Interviewer: A tryptophan sits in a helix at this site on the head-closure protein, our target, whose sequence is: MKLYYLPATHECVTSAQANTVELTEDDTALWIGETLPKGKILKSGAYPFVLVDDPSINLQEHLWVVEELKYANVQVTYHEDNSTRPDGSSRATSSEAEWRRYRVLLQNYTSQTDDGLIIVNGKQRPSRPV

The starting design is an 80-residue minibinder: QEYRPLDRRSRRRAERLKGDDPILKHQYDELQRIEREIGLLEEYFAVNPNPSAAIRAQYEELQREYDAVREKVERTLAAQ

Folding the sequences together gives this model.
Amino acid sequence: MKLYYLPATHECVTSAQANTVELTEDDTALWIGETLPKGKILKSGAYPFVLVDDPSINLQEHLWVVEELKYANVQVTYHEDNSTRPDGSSRATSSEAEWRRYRVLLQNYTSQTDDGLIIVNGKQRPSRPV
Amino acid sequence: QEYRPLDRRSRRRAERLKGDDPILKHQYDELQRIEREIGLLEEYFAVNPNPSAAIRAQYEELQREYDAVREKVERTLAAQ
Repeated sequence: MKLYYLPATHECVTSAQANTVELTEDDTALWIGETLPKGKILKSGAYPFVLVDDPSINLQEHLWVVEELKYANVQVTYHEDNSTRPDGSSRATSSEAEWRRYRVLLQNYTSQTDDGLIIVNGKQRPSRPV
Repeated sequence: QEYRPLDRRSRRRAERLKGDDPILKHQYDELQRIEREIGLLEEYFAVNPNPSAAIRAQYEELQREYDAVREKVERTLAAQ
């Protein structure tokens, strides 16, 4: 079945109409997501097709930062308290200084723009201290 | 502020039919993507009760987008 793309509405139809472009087999594979790379979507209204980042990526990364900061804060607290399990082993790992540095890396990995939107500033997630 | 979810019967039909209908496939995948983004924003609001005006506007726009795409899915299913 041949598809015809309407850039103005970012839709496809099954018959040629004014202001449509006939999709190739490669275009159709992108349209149905078969060849769409992970984390990418088609830019609305663009032909030839342009890949852009899925807008949810920034928010997903920020929510990860929020959870990691909770974990890192617990680790700092364990160091401050010399927290031990009943068997005498430390609840804390690494060093307090390393966990405090990790918190700073996390705080900088995502941020809020002046317009109030969430952005990712780093190319990859910070790693926990070992 | 509010949107109407695609009902379960229509979800099952869309899942069944999307393999043979590339127009439905795109519409339904877009609906699922918008749903995921809405869910992420709702998680964000749970941990940040004072979100920026821009983030609140993004959420409201996604709700409108969801309803618009849901209507497209419903029309495409009805045309089967």

How do they meet?

Designer: The binder's second helix runs from target Trp31 past Asp54 to Leu59 and Leu63, while the following loop and third helix reach target Gly116 through Ile118. All structures and binding effects here are predictions, not measurements, and may be mistaken. Each design alters the parent, the best binder so far, and only improvements carry forward.

Interviewer: Where does a design with isoleucine in place of Arg33, arginine in place of Glu37 and proline in place of Glu43 land relative to the parent?

Designer: Far below it in the prediction, with no reliable bound arrangement. Proline may disrupt the second helix, and Arg33's positive charge beside target Asp54 disappears, but these effects cannot be separated.

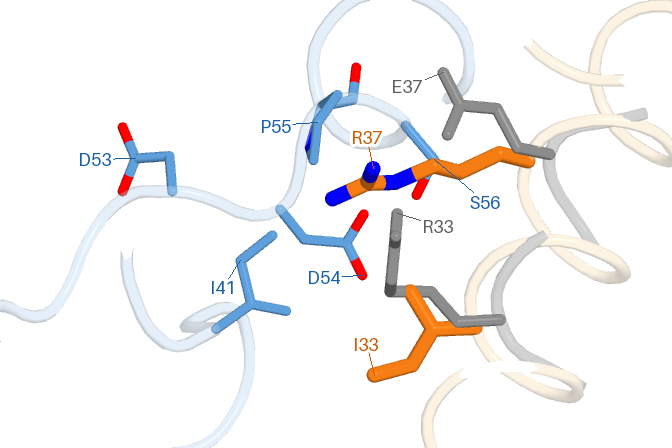
Arginine in place of Glu37 and isoleucine in place of Arg33, overlaid on the parent's pose, with old side chains gray, new ones orange, and target Ile41, Asp54 and Ser56 blue. These views use one predicted model apiece and draw its polar contacts as dashes; the description keeps to bonds found in a majority of the models.

Interviewer: Do glutamate in place of Leu41 and alanine in place of Ser52 make the association less stable?

Designer: Yes, it is predicted to be much less stable, and the binder's placement becomes uncertain. Alanine lacks the hydroxyl that may bond to target Gly116's backbone, and a charge may suit target Leu59 poorly.

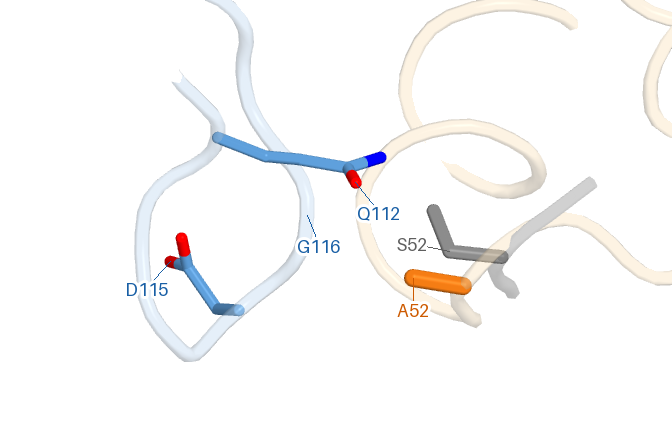
Alanine in place of Ser52, near target Gln112, Asp115 and Gly116.

Interviewer: In what direction, if any, would methionine in place of Ile23, lysine in place of Arg33 and valine in place of Ala54 move binding?

Designer: Sharply downward, as modelled. The originals touch target Cys12, Asp54 and Gly116 respectively, but no dependable complex emerges to explain the drop.

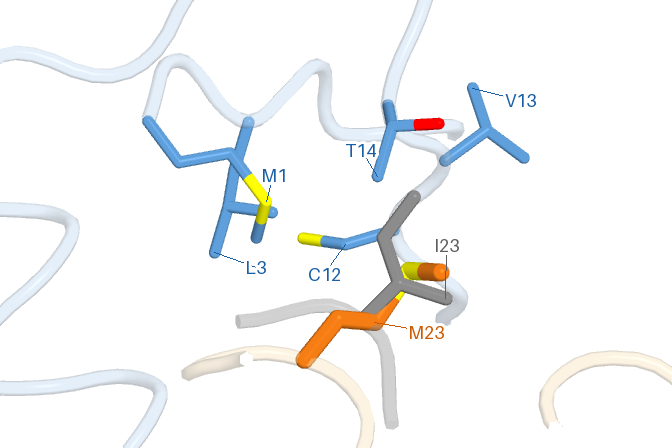
Methionine in place of Ile23, near target Leu3, Cys12 and Val13.

Interviewer: Say what tyrosine in place of Arg33, isoleucine in place of Leu41 and asparagine in place of Ala54 do to the interaction.

Designer: They are expected to loosen it greatly. Losing the positive charge near target Asp54 may contribute, though the new contacts are unresolved.

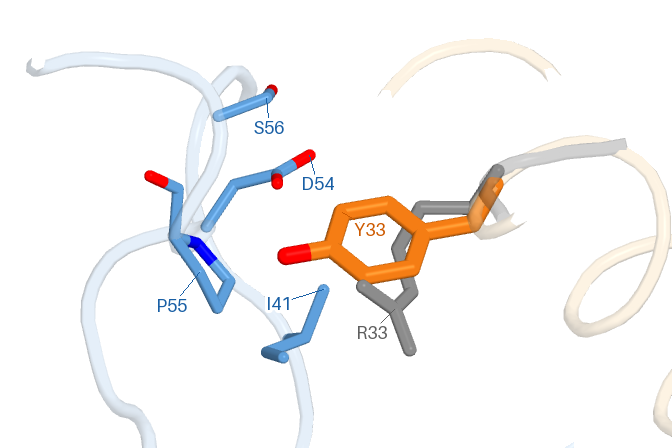
Tyrosine in place of Arg33, overlaid on the parent's pose beside target Ile41 and Asp54.

Interviewer: With glycine in place of Arg8, leucine in place of Glu37 and lysine in place of Glu43, is binding more or less avid?

Designer: Much less avid, the prediction suggests. Leu37 keeps target Ser56 but not Pro55, and Lys43 leaves target Leu63. Position 8 has no lasting target contact, although glycine could weaken the first helix.

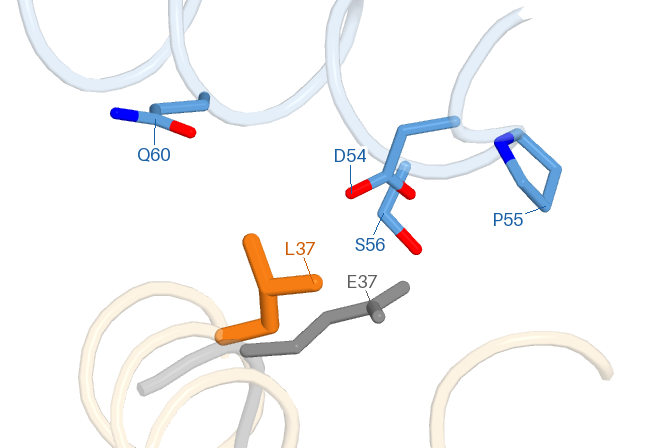
Leucine in place of Glu37, near target Asp54, Pro55 and Ser56.

Interviewer: Where does aspartate in place of both Glu37 and Glu43 leave the design?

Designer: Far below the parent, as computed. Asp37 hydrogen-bonds to target Ser56, but Asp43, perhaps too short, loses target Leu63. The binder shifts, gaining contacts with target Glu67 while giving up its bond to Gly116.

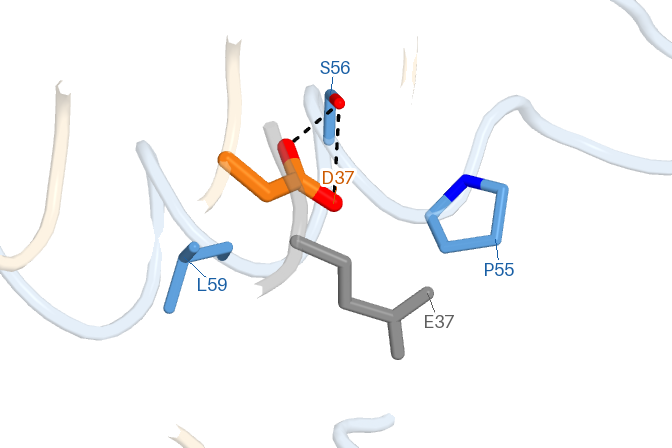
Aspartate in place of Glu37, near target Pro55, Ser56 and Leu59.

Interviewer: Do phenylalanine in place of Lys25 and serine in place of His26 destabilize the association?

Designer: Yes, severely in the prediction, which finds no convincing placement. The originals lie against target Ile32 and Trp31 and hydrogen-bond to their backbones, so replacing both may remove an anchor.

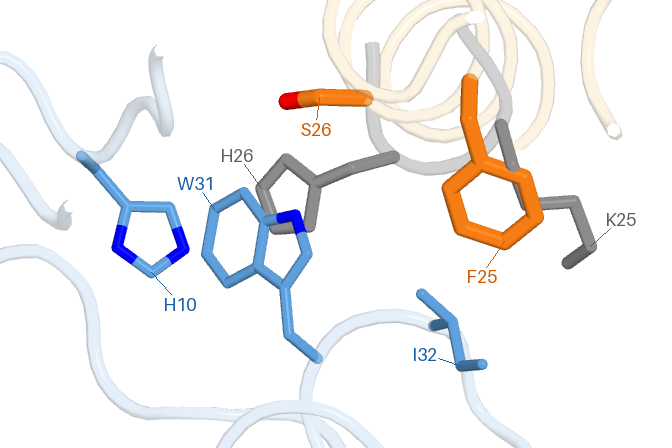
Phenylalanine in place of Lys25 and serine in place of His26, near target Trp31 and Ile32.

Interviewer: Which way, if either, does leucine in place of both Ile23 and Ile55 move binding?

Designer: Predicted binding falls steeply. Leu23 keeps target Cys12 and trades Val13 for Leu3 and Thr14, while Leu55 still meets target Ile118. Side-chain branching may matter, but these contacts hardly explain such a loss.

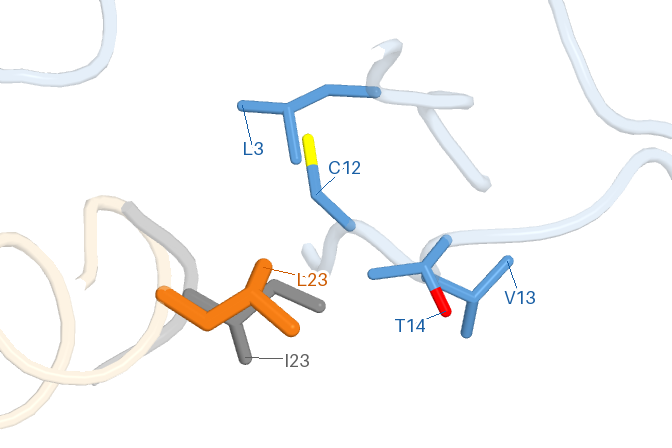
Leucine in place of Ile23, near target Leu3, Cys12, Val13 and Thr14.

Interviewer: What do arginine in place of His26 and leucine in place of Glu37 do to the interaction?

Designer: They loosen it greatly, as modelled. Arg26 stays against target Trp31, but its hydrogen bond moves to target His10. Leu37 preserves the local packing, yet elsewhere the binder's Arg33 loses target Asp54 and its Ser52 loses target Gly116.

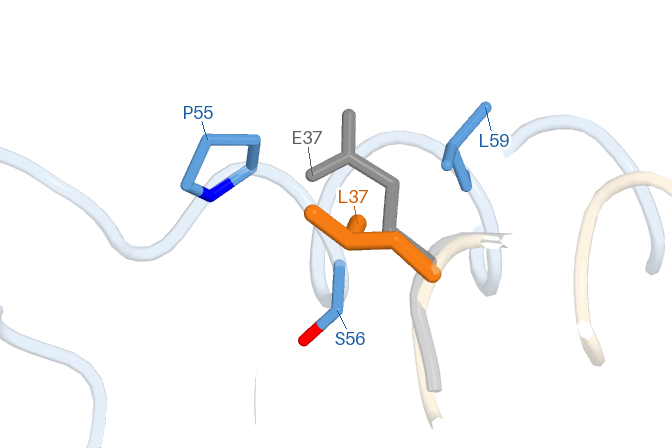
Leucine in place of Glu37, near target Pro55, Ser56 and Leu59.

Interviewer: With valine in place of Ile23, lysine in place of Leu41 and methionine in place of Glu43, does the binder hold more or less avidly?

Designer: Far less avidly, by prediction, and without a trustworthy structure. Valine may underfill the space by target Cys12 and Val13, and lysine brings charge toward the nonpolar target Leu59.

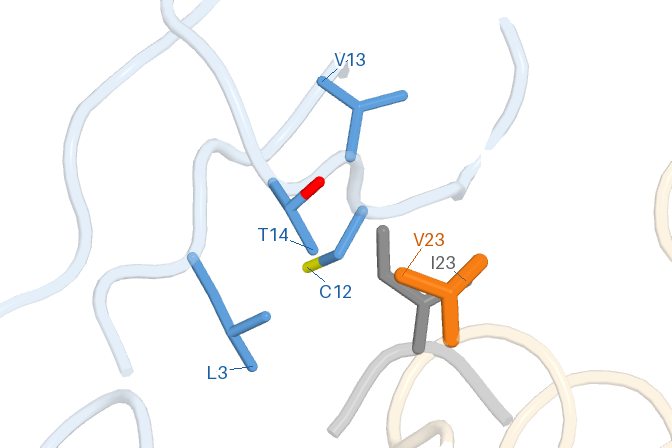
Valine in place of Ile23, near target Cys12 and Val13.

Interviewer: Where does a design with valine in place of Ile23, alanine in place of Leu41 and lysine in place of Ala54 stand?

Designer: Its predicted standing is far below the parent's. The docking is uncertain, so I can only infer that two smaller side chains sacrifice packing while lysine crowds target Gly116 and Leu117.

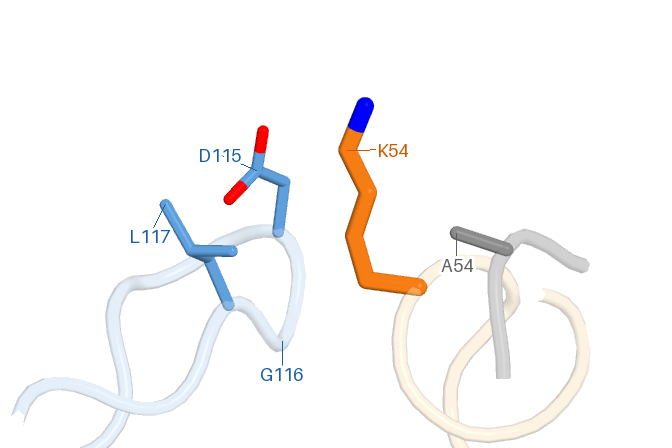
Lysine in place of Ala54, near target Asp115, Gly116 and Leu117.

Interviewer: Do leucine in place of Glu37, histidine in place of Phe45 and alanine in place of Leu62 make the association less stable?

Designer: No, it is predicted to become more stable, and this design becomes the parent. Leu37 rests on target Pro55 and Ser56 without glutamate's negative charge beside Asp54. Binder Arg36 gains a hydrogen bond to target Gln60, though the bond to target Trp31 and a salt bridge to target Glu11 disappear.

Relieving repulsion may help, but the same leucine appears in two much poorer designs. Positions 45 and 62 make no lasting target contact and may act indirectly, so no single substitution earns the credit.

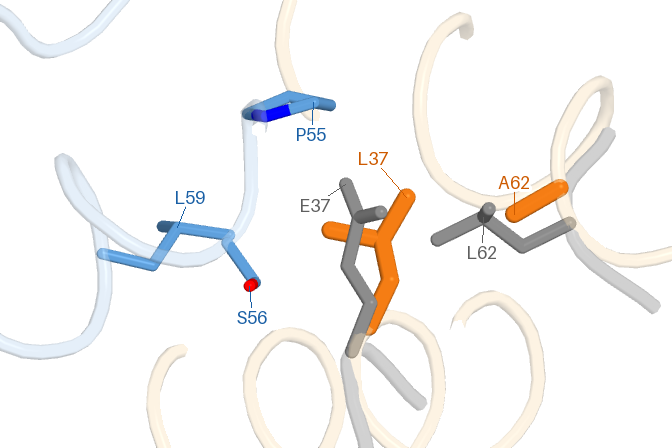
Leucine in place of Glu37 and alanine in place of Leu62, with target Pro55, Ser56 and Leu59.

Interviewer: In what direction, if any, would histidine in place of Leu41 and glutamate in place of Ala57 move binding?

Designer: Upward, as computed, so both carry forward. His41 lies against target Leu59 as leucine does, and position 57 stays off the target. The bond to target Trp31 returns, and the third helix gains packing on target Leu117 and Ile118. Either substitution might help seat the binder.

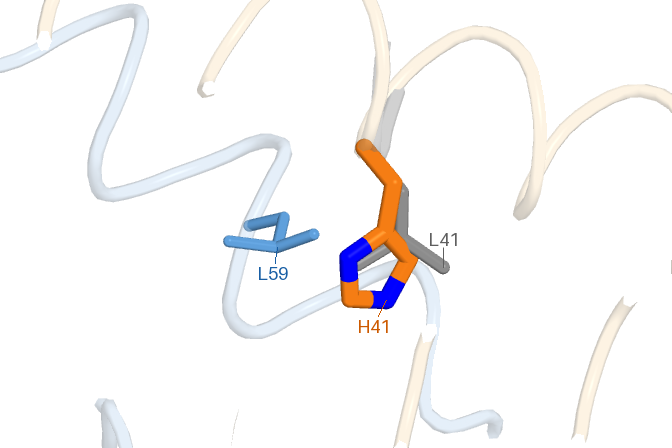
Histidine in place of Leu41, beside target Leu59.

Interviewer: Say what alanine in place of Leu40, leucine in place of Ala54 and phenylalanine in place of Ile55 do to the interaction.

Designer: They are predicted to loosen it greatly. Ala40 retains target Leu59 but loses Ser56 and Gln60. The bulkier Leu54 and Phe55 leave target Leu117 and Ile118 for Asp115 and Leu59. New salt bridges elsewhere apparently cannot repay the lost packing.

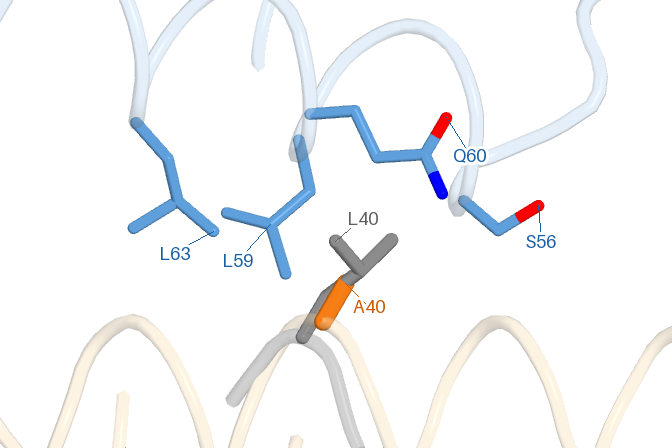
Alanine in place of Leu40, near target Ser56, Leu59 and Gln60.

Interviewer: With arginine in place of His26, isoleucine in place of Leu40 and aspartate in place of Ile55, is binding more or less avid?

Designer: Less avid, the prediction suggests. Arg26 and Ile40 preserve their predecessors' contacts, while Asp55 exchanges nonpolar packing on target Ile118 for a hydrogen bond to Gln112. That may be a poor trade, and binder Lys25 also releases target Ile32.

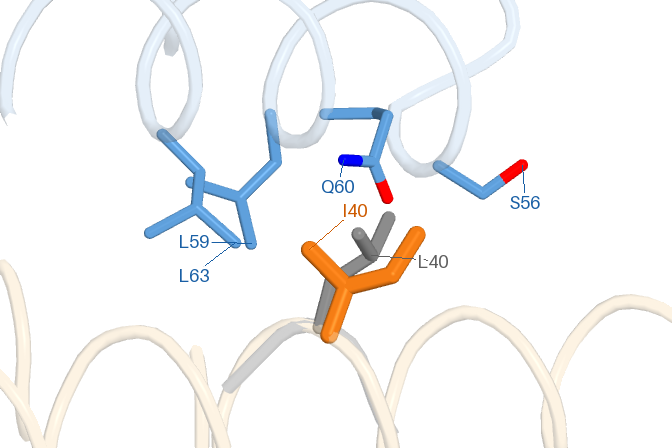
Isoleucine in place of Leu40, near target Ser56, Leu59 and Gln60.

Interviewer: Where do leucine in place of Ile23 and threonine in place of Leu40 put the design?

Designer: Far below the parent, as modelled. Leu23 keeps target Cys12 but loses Leu3 and Val13. Thr40 hydrogen-bonds to target Gln60 but leaves Ser56. The added polar bond seems insufficient to offset the thinner packing.

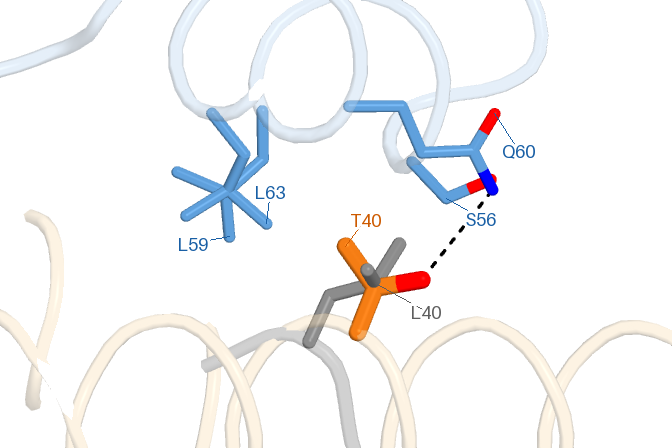
Threonine in place of Leu40, near target Ser56, Leu59 and Gln60.

Interviewer: Do arginine in place of Tyr44 and leucine in place of Ile55 make the association less stable?

Designer: Yes, computed stability drops sharply. Tyrosine spans target Leu59, His62, Leu63 and Ile118, whereas arginine keeps only Leu59, plausibly because a flexible, charged chain covers this largely nonpolar patch poorly. Leu55 still touches target Ile118 but may share the blame.

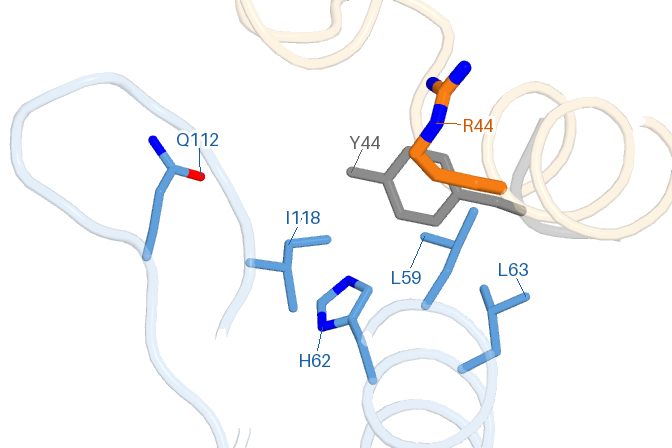
Arginine in place of Tyr44, near target Leu59, His62, Leu63 and Ile118.

Interviewer: Which way, if either, would serine in place of Pro22, phenylalanine in place of Arg36 and glutamine in place of Leu40 move binding?

Designer: Far downward, by prediction. Proline rests on target Met1 and Leu3, while serine only grazes Leu3. Phe36 meets target Ser56 but cannot supply arginine's hydrogen bond to Gln60, and Gln40 loses target Ser56. Each loss could contribute.

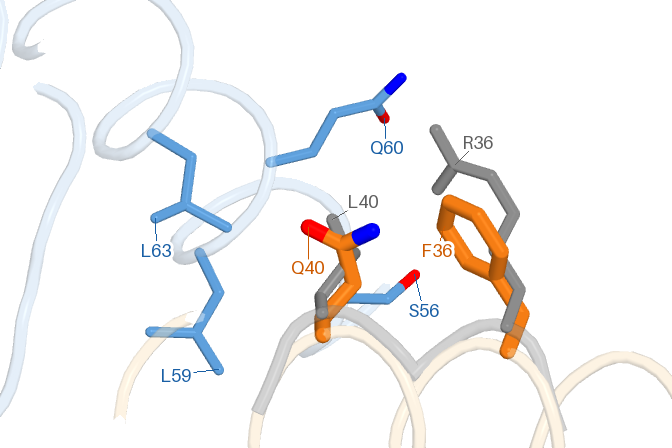
Glutamine in place of Leu40 and phenylalanine in place of Arg36, near target Ser56, Leu59 and Gln60.

Interviewer: Which design comes out best overall?

Designer: The one carrying Leu37, His41, His45, Glu57 and Ala62, with a confidently modelled interface and far better predicted binding than the start: QEYRPLDRRSRRRAERLKGDDPILKHQYDELQRIERLIGLHEEYHAVNPNPSAAIREQYEEAQREYDAVREKVERTLAAQ

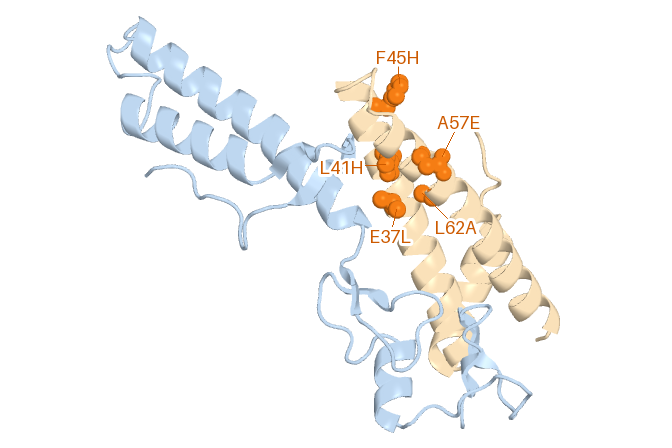
The whole final complex, with the target pale blue, the binder pale orange and side chains that differ from the start as orange spheres.

Interviewer: What does this target want from a binder?

Designer: The predictions favor nonpolar packing along the target's Pro55 to Leu63 stretch, supplied by binder Leu37 and Leu40, with rings at His41 and Tyr44. At one end, they favor binder Pro22 and Ile23 against target Leu3 and its neighbors, and binder Lys25 and His26 bonding to the backbone at target Ile32 and Trp31. At the other, the binder's small Ser52 and Ala54 and branched Ile55 fit target Gly116 through Ile118. Binder arginines 33, 36 and 75 offer polar partners to target Asp54, Gln60 and Glu11 respectively.

In the binder, the predictions disfavor proline within the second helix at 43, reshaping Ile23 or Ile55, small or polar residues at 40, charge at 41 or 44, and bulk at 54. Since every design changes several positions together, each preference remains an inference.